# Reading a minibinder interface, one side chain at a time

A single aspartate carries the only charge in the surface patch studied here. Around it, helices, strands and loops supply a mix of aromatic, aliphatic and small polar residues. The target is a putative gamma-glutamylcyclotransferase from *Insolitispirillum peregrinum*, possibly just one domain of it, and the binder is a helical miniprotein of 65 residues. Every structure and outcome below is computed, and none is measured.

Target sequence: MTPSFAIQHAGQAAQDEPLFVFGSLMDMDLLAVVLGDCQHLRHAAAVLPGYRRCCVEDEVFPIVVQDDISTVDGLLVHGLTARDLDRILFFEGPAYALLPCEVDHLDSDRRRRTPARAFFATALLSPRPQSWDYAYWQAQEKPLALNIAAETMALYGSVAASDLSGALWDGIKARAVARLSTGEGIRCAA

Starting binder sequence: MSDPQRIFEKSRRVLMDQLDRLRDEPGTMTEQDFMILAHVREYFLINREKYRAELIRDFATGKLQ

Backbone model:
Amino acid sequence: MTPSFAIQHAGQAAQDEPLFVFGSLMDMDLLAVVLGDCQHLRHAAAVLPGYRRCCVEDEVFPIVVQDDISTVDGLLVHGLTARDLDRILFFEGPAYALLPCEVDHLDSDRRRRTPARAFFATALLSPRPQSWDYAYWQAQEKPLALNIAAETMALYGSVAASDLSGALWDGIKARAVARLSTGEGIRCAA
Amino acid sequence: MSDPQRIFEKSRRVLMDQLDRLRDEPGTMTEQDFMILAHVREYFLINREKYRAELIRDFATGKLQ
């Protein structure tokens, strides 16, 4: 049977469905920068079957691509409010589409198929064959990523995500690099 | 997060490639593929309209640049 071309379909997930995260948003420090307040959230281990997590050309964050024999370990995030999701949508930007999926919820020795949502790559991002290494990202890329996220989220509510381009985006990156280079966090801790 | 301007420039090519796939290999398109295509189309149209509006405003007000 040929699928319908109707644009209206059941891809719109319920507000209380959990978000499956498989990249930088697994990091609690980054998530806190994006959301501001994440004390209301609950996390659970989960697996996305039929995909592999890979590196992206010219980027330090991952995508998932279909691969029938692979799985992706990640986290289900419960308790997201409408505002939380709007902030995440702003942060993720247009290269990802938030789409329904099903994941295996891991609870001790039990797996349960659970409806969820995840940010799937559009063809706007080019995968590399290498698997994305979360521990490497946390060790090497996270400090800059936190500052980029902070500079990005400072604009939430002031501009639309589609307006983050050209000079505005260059400014975000430049300020994030400058802030990292001055050692401001180290000075406050000492 | 990717450079939004780089993503915008790529979105036109992606749309054309997906429309060609729909024409030439329609049986390979899943429901998720259609939702992704719709997402990319919407992103392209929003940004194309923004750039047109910015150009029109610059022309209407521009005498110092």

The starting design cannot be placed on the target with confidence. Each mutant is made from the best design so far and compared with it, and all substitutions are in the binder.

## 1. Lys50Tyr

Lys50, in the binder's second helix, has no contacts that can be trusted while the placement is uncertain. What is the predicted net effect on binding of Lys50Tyr?

A net loss, so the starting design stays. The mutant trades a flexible positive charge for an aromatic ring, but it cannot be placed reliably either, and contacts offer no explanation.

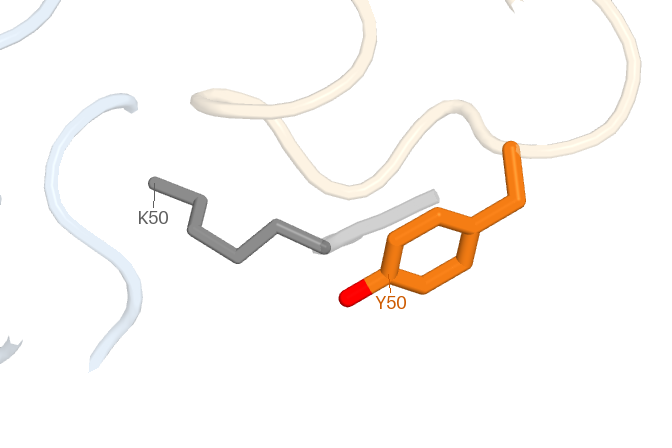
Lys50Tyr, with the old binder laid onto the new pose, shows the old side chain in gray and the new in orange; target residues, blue in these close-ups, are too distant to appear here. Each close-up shows one of several predicted models, with close polar atoms joined by dashes; only those that persist from model to model count as bonds in the text.

## 2. Glu42Asp

Glu42 also lies in the second helix, with no known partner. Is Glu42Asp predicted to make the binder stick better?

No, predicted binding stays roughly where it was. The shorter side chain keeps the negative charge, the placement remains unsettled, and the substitution is not kept.

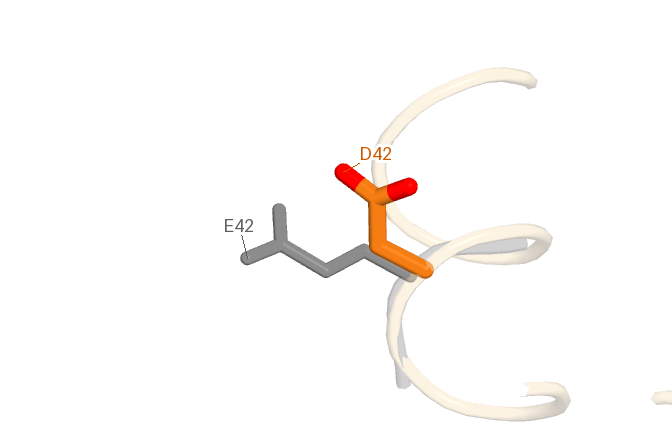
Glu42Asp is shown with no target residue near enough to draw.

## 3. Tyr43Arg

The neighboring Tyr43 likewise has no dependable contacts in the starting model. Is Tyr43Arg expected to hurt binding?

Yes, predicted binding suffers, and tyrosine stays. Arginine replaces a broad ring with a long charged chain, though without a trustworthy pose the loss cannot be traced to any contact.

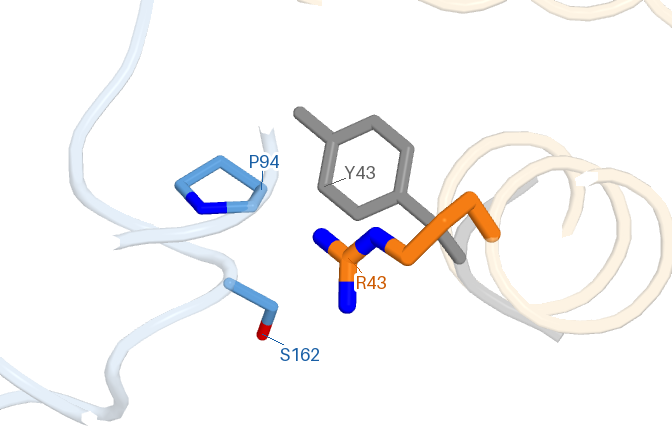
Tyr43Arg is shown with the target's Pro94 and Ser162.

## 4. Phe44Tyr/Asn47Gln

Phe44 and Asn47 sit about a turn apart on the second helix, and neither has an established partner. Does Phe44Tyr/Asn47Gln undermine the predicted binding of the best design so far?

No, it builds on it, and both substitutions are carried forward. The binder now takes up a definite position, with Gln47 hydrogen bonding to the backbone of the target's Ser162 and Tyr44 making no consistent contact. Glutamine's extra methylene may give its amide the necessary reach, but the substitutions arrive together and the gain belongs to the pair.

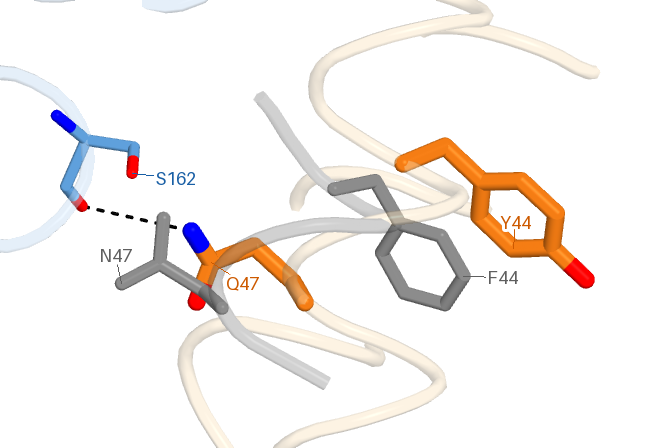
Phe44Tyr/Asn47Gln is shown with the target's Ser162.

## 5. Val14Met

Val14, in the first helix, rests against Ala123 and Leu124 in a target loop. Would Val14Met be expected to loosen the binder's grip?

Yes, the predicted grip loosens greatly, and valine stays. The mutant no longer settles into a reliable position. Methionine is also hydrophobic, so the likely trouble is shape: its longer chain may not fit where a compact one lies snugly against the loop.

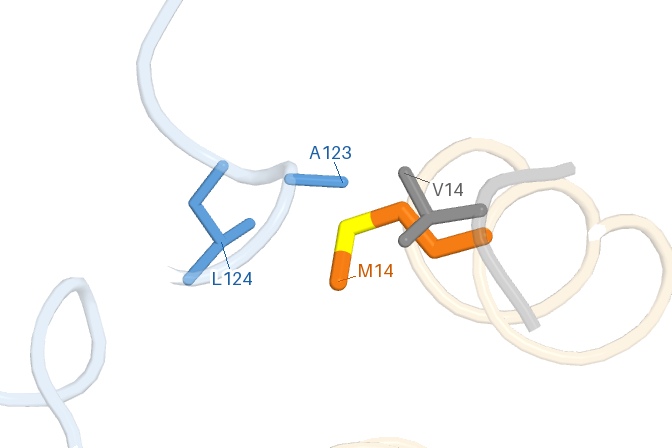
Val14Met is shown with the target's Ala123 and Leu124.

## 6. Glu42Asp

In the best design so far, Glu42 just grazes the target's Phe5. What net effect on binding is predicted for Glu42Asp in this setting?

No net effect, and glutamate stays. Asp42 has no lasting contact with the target, which suggests that the brush with Phe5 contributes little.

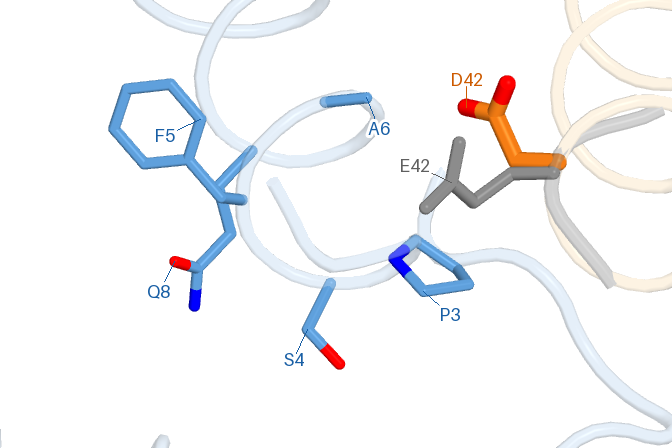
Glu42Asp is shown with the target's Pro3, Ser4, Phe5, Ala6 and Gln8.

## 7. His39Val

His39, in the second helix, hydrogen bonds to the target's His9 and to the backbone of Pro94, while lying against Ala97 and Thr122. Does His39Val make the binder stick better in the model?

No, it makes predicted binding worse, so histidine is retained. Val39 packs against the target's Phe5, His9 and Ala97 but has no polar atoms in its side chain. The position probably needs the imidazole's ability to pack and hydrogen bond at once.

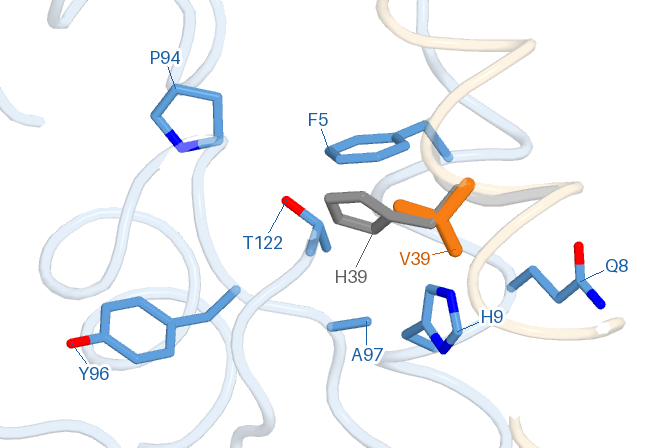
His39Val is shown with target residues including Phe5, His9, Pro94, Ala97 and Thr122.

## 8. Asp3Ser

Near the start of the first helix, Asp3 nestles against the target's Gly166 and Ala167 and hydrogen bonds to the Ala167 backbone. Is Asp3Ser predicted to hurt binding?

Yes, predicted binding suffers, and aspartate stays. Ser3 makes no persistent contact, and the binder's Ile7 loses its packing on the target's Ser165. A new hydrogen bond from the binder's His39 to the target's Tyr96 backbone does not compensate. A carboxylate is a good partner for an exposed backbone NH, and the shorter, neutral serine is probably a poorer anchor.

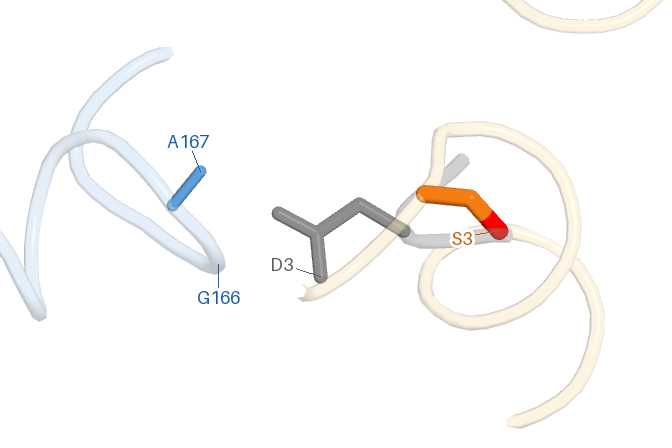
Asp3Ser is shown with the target's Gly166 and Ala167.

## 9. Ile7Val

One turn along the first helix, Ile7 presses on the target's Ser165 and Gly166. Does Ile7Val undermine the predicted binding of the best design so far?

No, it builds on it by a large margin, and Val7 is carried forward. With one carbon fewer, it only skims the same residues. Lighter contact does not itself explain the gain, but isoleucine may crowd this loop, whose glycine leaves the backbone exposed, while valine lets the helix settle.

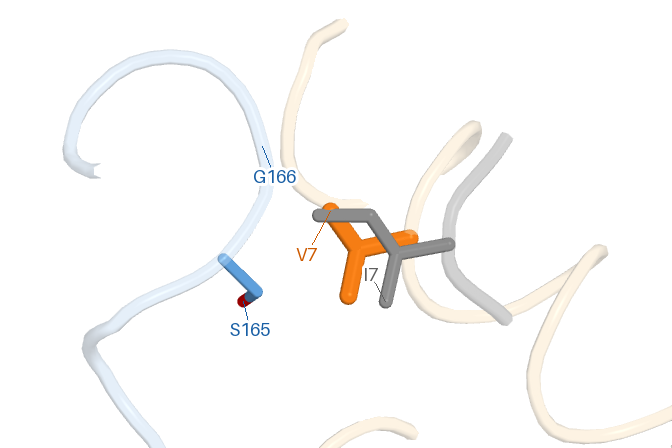
Ile7Val is shown with the target's Ser165 and Gly166.

## 10. Glu42Asp

With Val7 in place, Glu42 has no regular contact with the target. Would Glu42Asp be expected to cost the binder some grip?

No, the predicted grip stays about the same, and the substitution is set aside. Asp42 finds no partner either. The two acids look interchangeable in every background tried, as suits a position at the fringe of the interface.

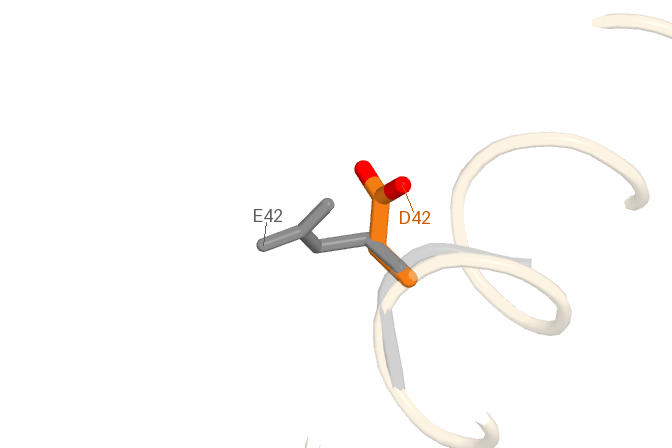
Glu42Asp is shown without target residues, since none lies close enough.

## 11. Asp3Ser/Glu31Asp

Asp3 still lies against the target's Gly166 and Ala167, bonded to the latter's backbone, while Glu31 in the second helix has no stable partner. What is the predicted net effect of Asp3Ser/Glu31Asp?

A net loss in binding, and neither substitution is kept. This time Ser3 does pack on Ala167 and hydrogen bond to its backbone, though the Gly166 contact is gone. The binder's Val7 gains packing on the target's Ser165, and Asp31 remains unengaged. Serine's earlier result makes it the likelier cause, hinting that a hydroxyl cannot replace the carboxylate even when it bonds, but Asp31 may contribute.

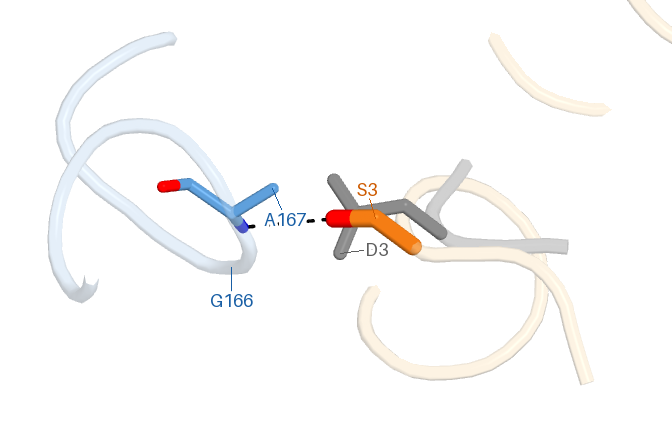
The Asp3Ser substitution is shown with the target's Gly166 and Ala167.

## 12. Asp3Tyr

Asp3 keeps its packing on the target's Gly166 and Ala167 and its backbone hydrogen bond. Is Asp3Tyr predicted to make the binder stick better?

No, it makes predicted binding far worse, and aspartate stays. Tyr3 packs on the target's Gly166, Ala167 and Asp170 and hydrogen bonds to Asp170, but the bond to the Ala167 backbone disappears. The binder's Tyr43 also loses its packing on the target's Ser162, so the ring may nudge the whole binder out of position. Both neutral replacements, small and large, point to a preference for a short acid.

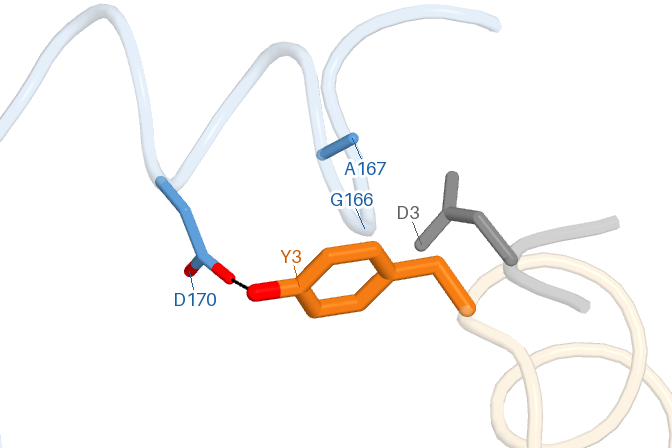
Asp3Tyr is shown with the target's Gly166, Ala167 and Asp170.

## 13. Tyr43Val/Lys50Arg

Tyr43 now packs against the target's Pro94, Leu124 and Ser162 and hydrogen bonds to Ser165. Lys50 forms a salt bridge with the target's Asp163. Is Tyr43Val/Lys50Arg expected to hurt binding?

Yes, predicted binding suffers badly, and both substitutions are dropped. The mutant has no dependable pose. Valine can neither span the surface the ring covers nor supply its hydroxyl, and the earlier Tyr43Arg result also favors tyrosine. Still, the share due to Arg50 cannot be separated out.

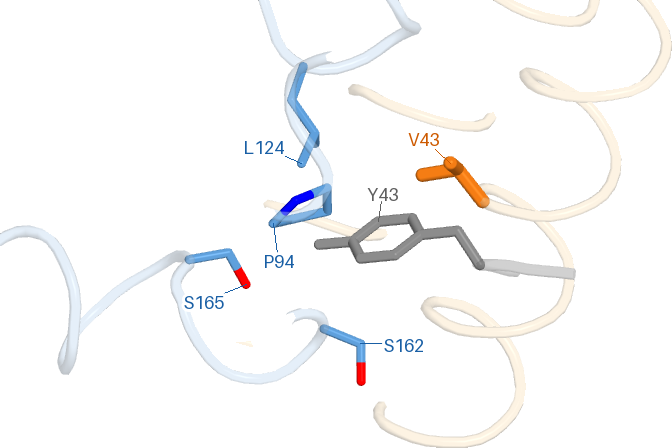
The Tyr43Val substitution is shown with the target's Pro94, Leu124, Ser162 and Ser165.

## 14. Gln18Gly

Gln18, in the first helix, makes only glancing contact with the target's Thr122 and Ala123. Does Gln18Gly undermine the predicted binding of the best design so far?

No, it builds on it, and Gly18 is carried forward. Glycine makes no steady contact itself, but the binder's His39 gains a hydrogen bond to the target's Tyr96 backbone. That bond also appears with Asp3Ser, so it is no guarantee of improvement. Glycine usually destabilizes a helix, yet here removing the side chain may allow a closer approach to the target loop.

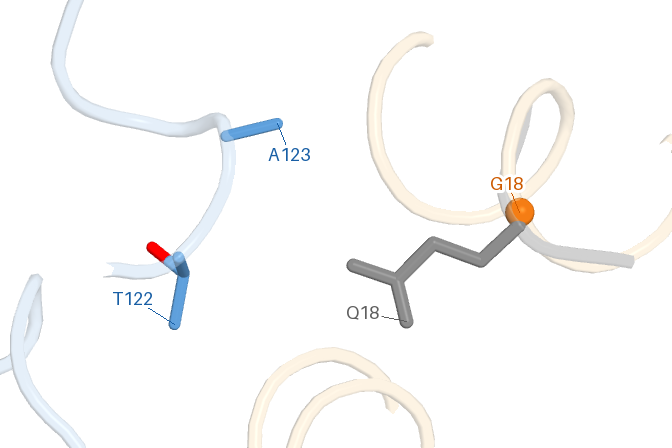
Gln18Gly is shown with the target's Thr122 and Ala123.

## 15. Gln47Glu

Gln47 hydrogen bonds to the backbone of the target's Ser162. Would Gln47Glu be expected to loosen the grip?

Yes, the predicted grip loosens, and glutamine stays. Glu47 loses the bond and merely brushes the target's Ser162 and Ser165. The side chains are nearly the same size, so chemistry is the likely cause: an amide can donate a hydrogen bond to a backbone carbonyl, and a carboxylate cannot. The target's nearby Asp163 may also repel the new charge.

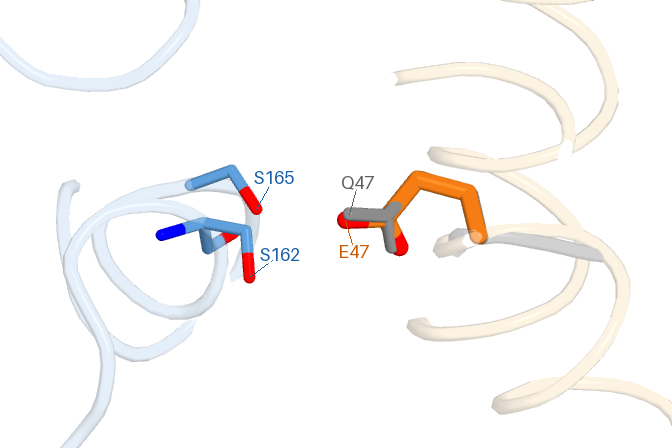
Gln47Glu is shown with the target's Ser162 and Ser165.

## 16. Ile46Val

Ile46, in the second helix, leans on the target's Ser162. What net effect on binding is predicted for Ile46Val?

Essentially none, and isoleucine is retained. Val46 touches Ser162 only lightly, and the binder's Gln32 loses its packing on the target's Leu99. Neither change seems to cost much. The same trimming that helps at binder position 7 is neutral here, so its value depends on the surroundings.

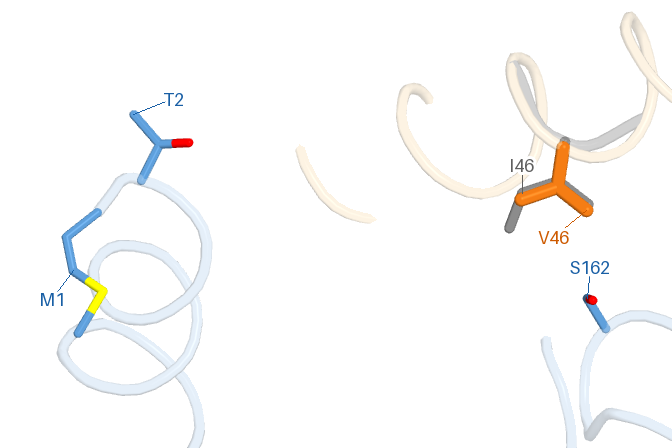
Ile46Val is shown with the target's Met1, Thr2 and Ser162.

## 17. Val14Thr/Lys50Arg

Val14 sits against the target's Ala123 and Leu124, and Lys50 pairs with its Asp163. Does Val14Thr/Lys50Arg make the binder stick better in the model?

No, it makes predicted binding far worse, and neither substitution is kept. The contacts do not account for this: Thr14 packs on the same residues, while Arg50 keeps the salt bridge and adds packing and hydrogen bonds at the target's Ser162. Threonine may bury a hydroxyl against a nonpolar surface, or arginine's bulk may strain the fit. Neither is tested alone, so the cause stays open.

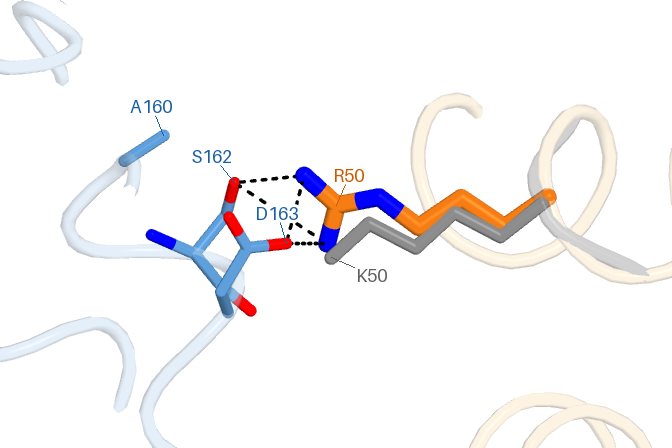
The Lys50Arg substitution is shown with the target's Ala160, Ser162 and Asp163.

## 18. Gly18Ala/Gln47Asn

Gly18 has no consistent target contact, while Gln47 holds its hydrogen bond to the target's Ser162 backbone. Is Gly18Ala/Gln47Asn predicted to hurt binding?

Yes, predicted binding suffers severely, and both substitutions are rejected. Ala18 finds no partner, Asn47 only grazes Ser162, and the binder shifts. Its Asp3 loses hold of the target's Gly166 and Ala167, while its Met1 comes to rest on the target's Trp169. Asparagine may be too short to keep the bond, and alanine may restore some crowding, but their effects cannot be disentangled.

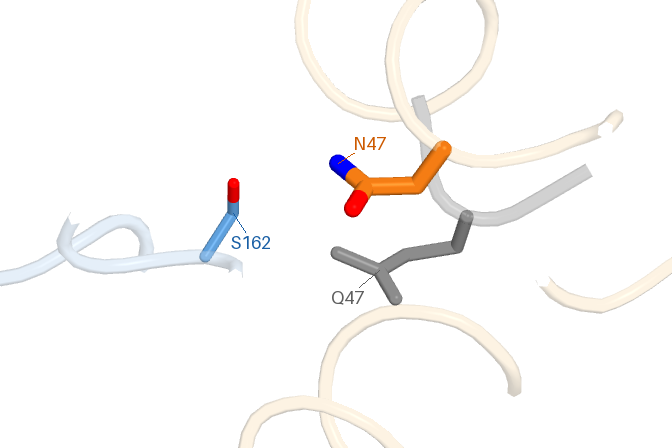
The Gln47Asn substitution is shown with the target's Ser162.

## The best design overall

The best design is mutant 14, which carries Ile7Val/Gln18Gly/Phe44Tyr/Asn47Gln. Its predicted binding is far better than that of the start, and its interface is modelled with confidence.

Final binder sequence: MSDPQRVFEKSRRVLMDGLDRLRDEPGTMTEQDFMILAHVREYYLIQREKYRAELIRDFATGKLQ

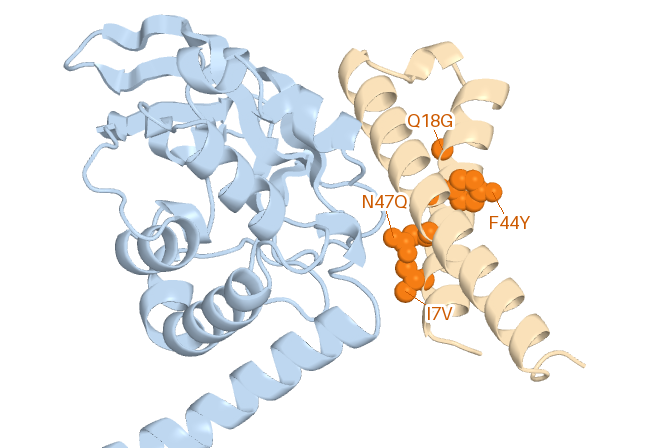
The final complex shows the target in pale blue and the binder in pale orange, with orange spheres for side chains that differ from the start.

## What this target wants from a binder

On the binder's first helix, the predictions favor a short acid at position 3, facing the target's Gly166 and Ala167, and a compact hydrophobic valine at 14, against Ala123 and Leu124. They also favor leaving room beside the target's loops, with valine at 7 and glycine at 18.

On the second helix, they favor side chains that meet the target's polar groups. His39 packs on the target's Phe5, Tyr96 and Ala97 and bonds to the backbone at Pro94 and Tyr96. Tyr43 spans the target's Pro94, Leu124 and Ser162 and bonds to Ser165. Gln47 offers a long neutral amide to the Ser162 backbone, and Lys50 balances the target's Asp163.

Other modelled contacts go untested. The binder's Lys10 packs on the target's Leu124 and bonds to its backbone, and Gln32 bonds to the target's Tyr51. Together with Met35, Ile36 and Val40, Gln32 also covers the target's Leu99, Pro100, Phe120 and Thr122. Binder positions 42 and 46 tolerate the conservative shortening tried.

The predictions disfavor extra bulk at binder positions 3 and 14, losing the acid at 3 or the rings at 39 and 43, a negative charge at 47, and tyrosine at 50. Arginine at 50 is suspect, though never isolated. Above all, they favor a good fit over added contacts, since both single substitutions that improve predicted binding make a side chain smaller.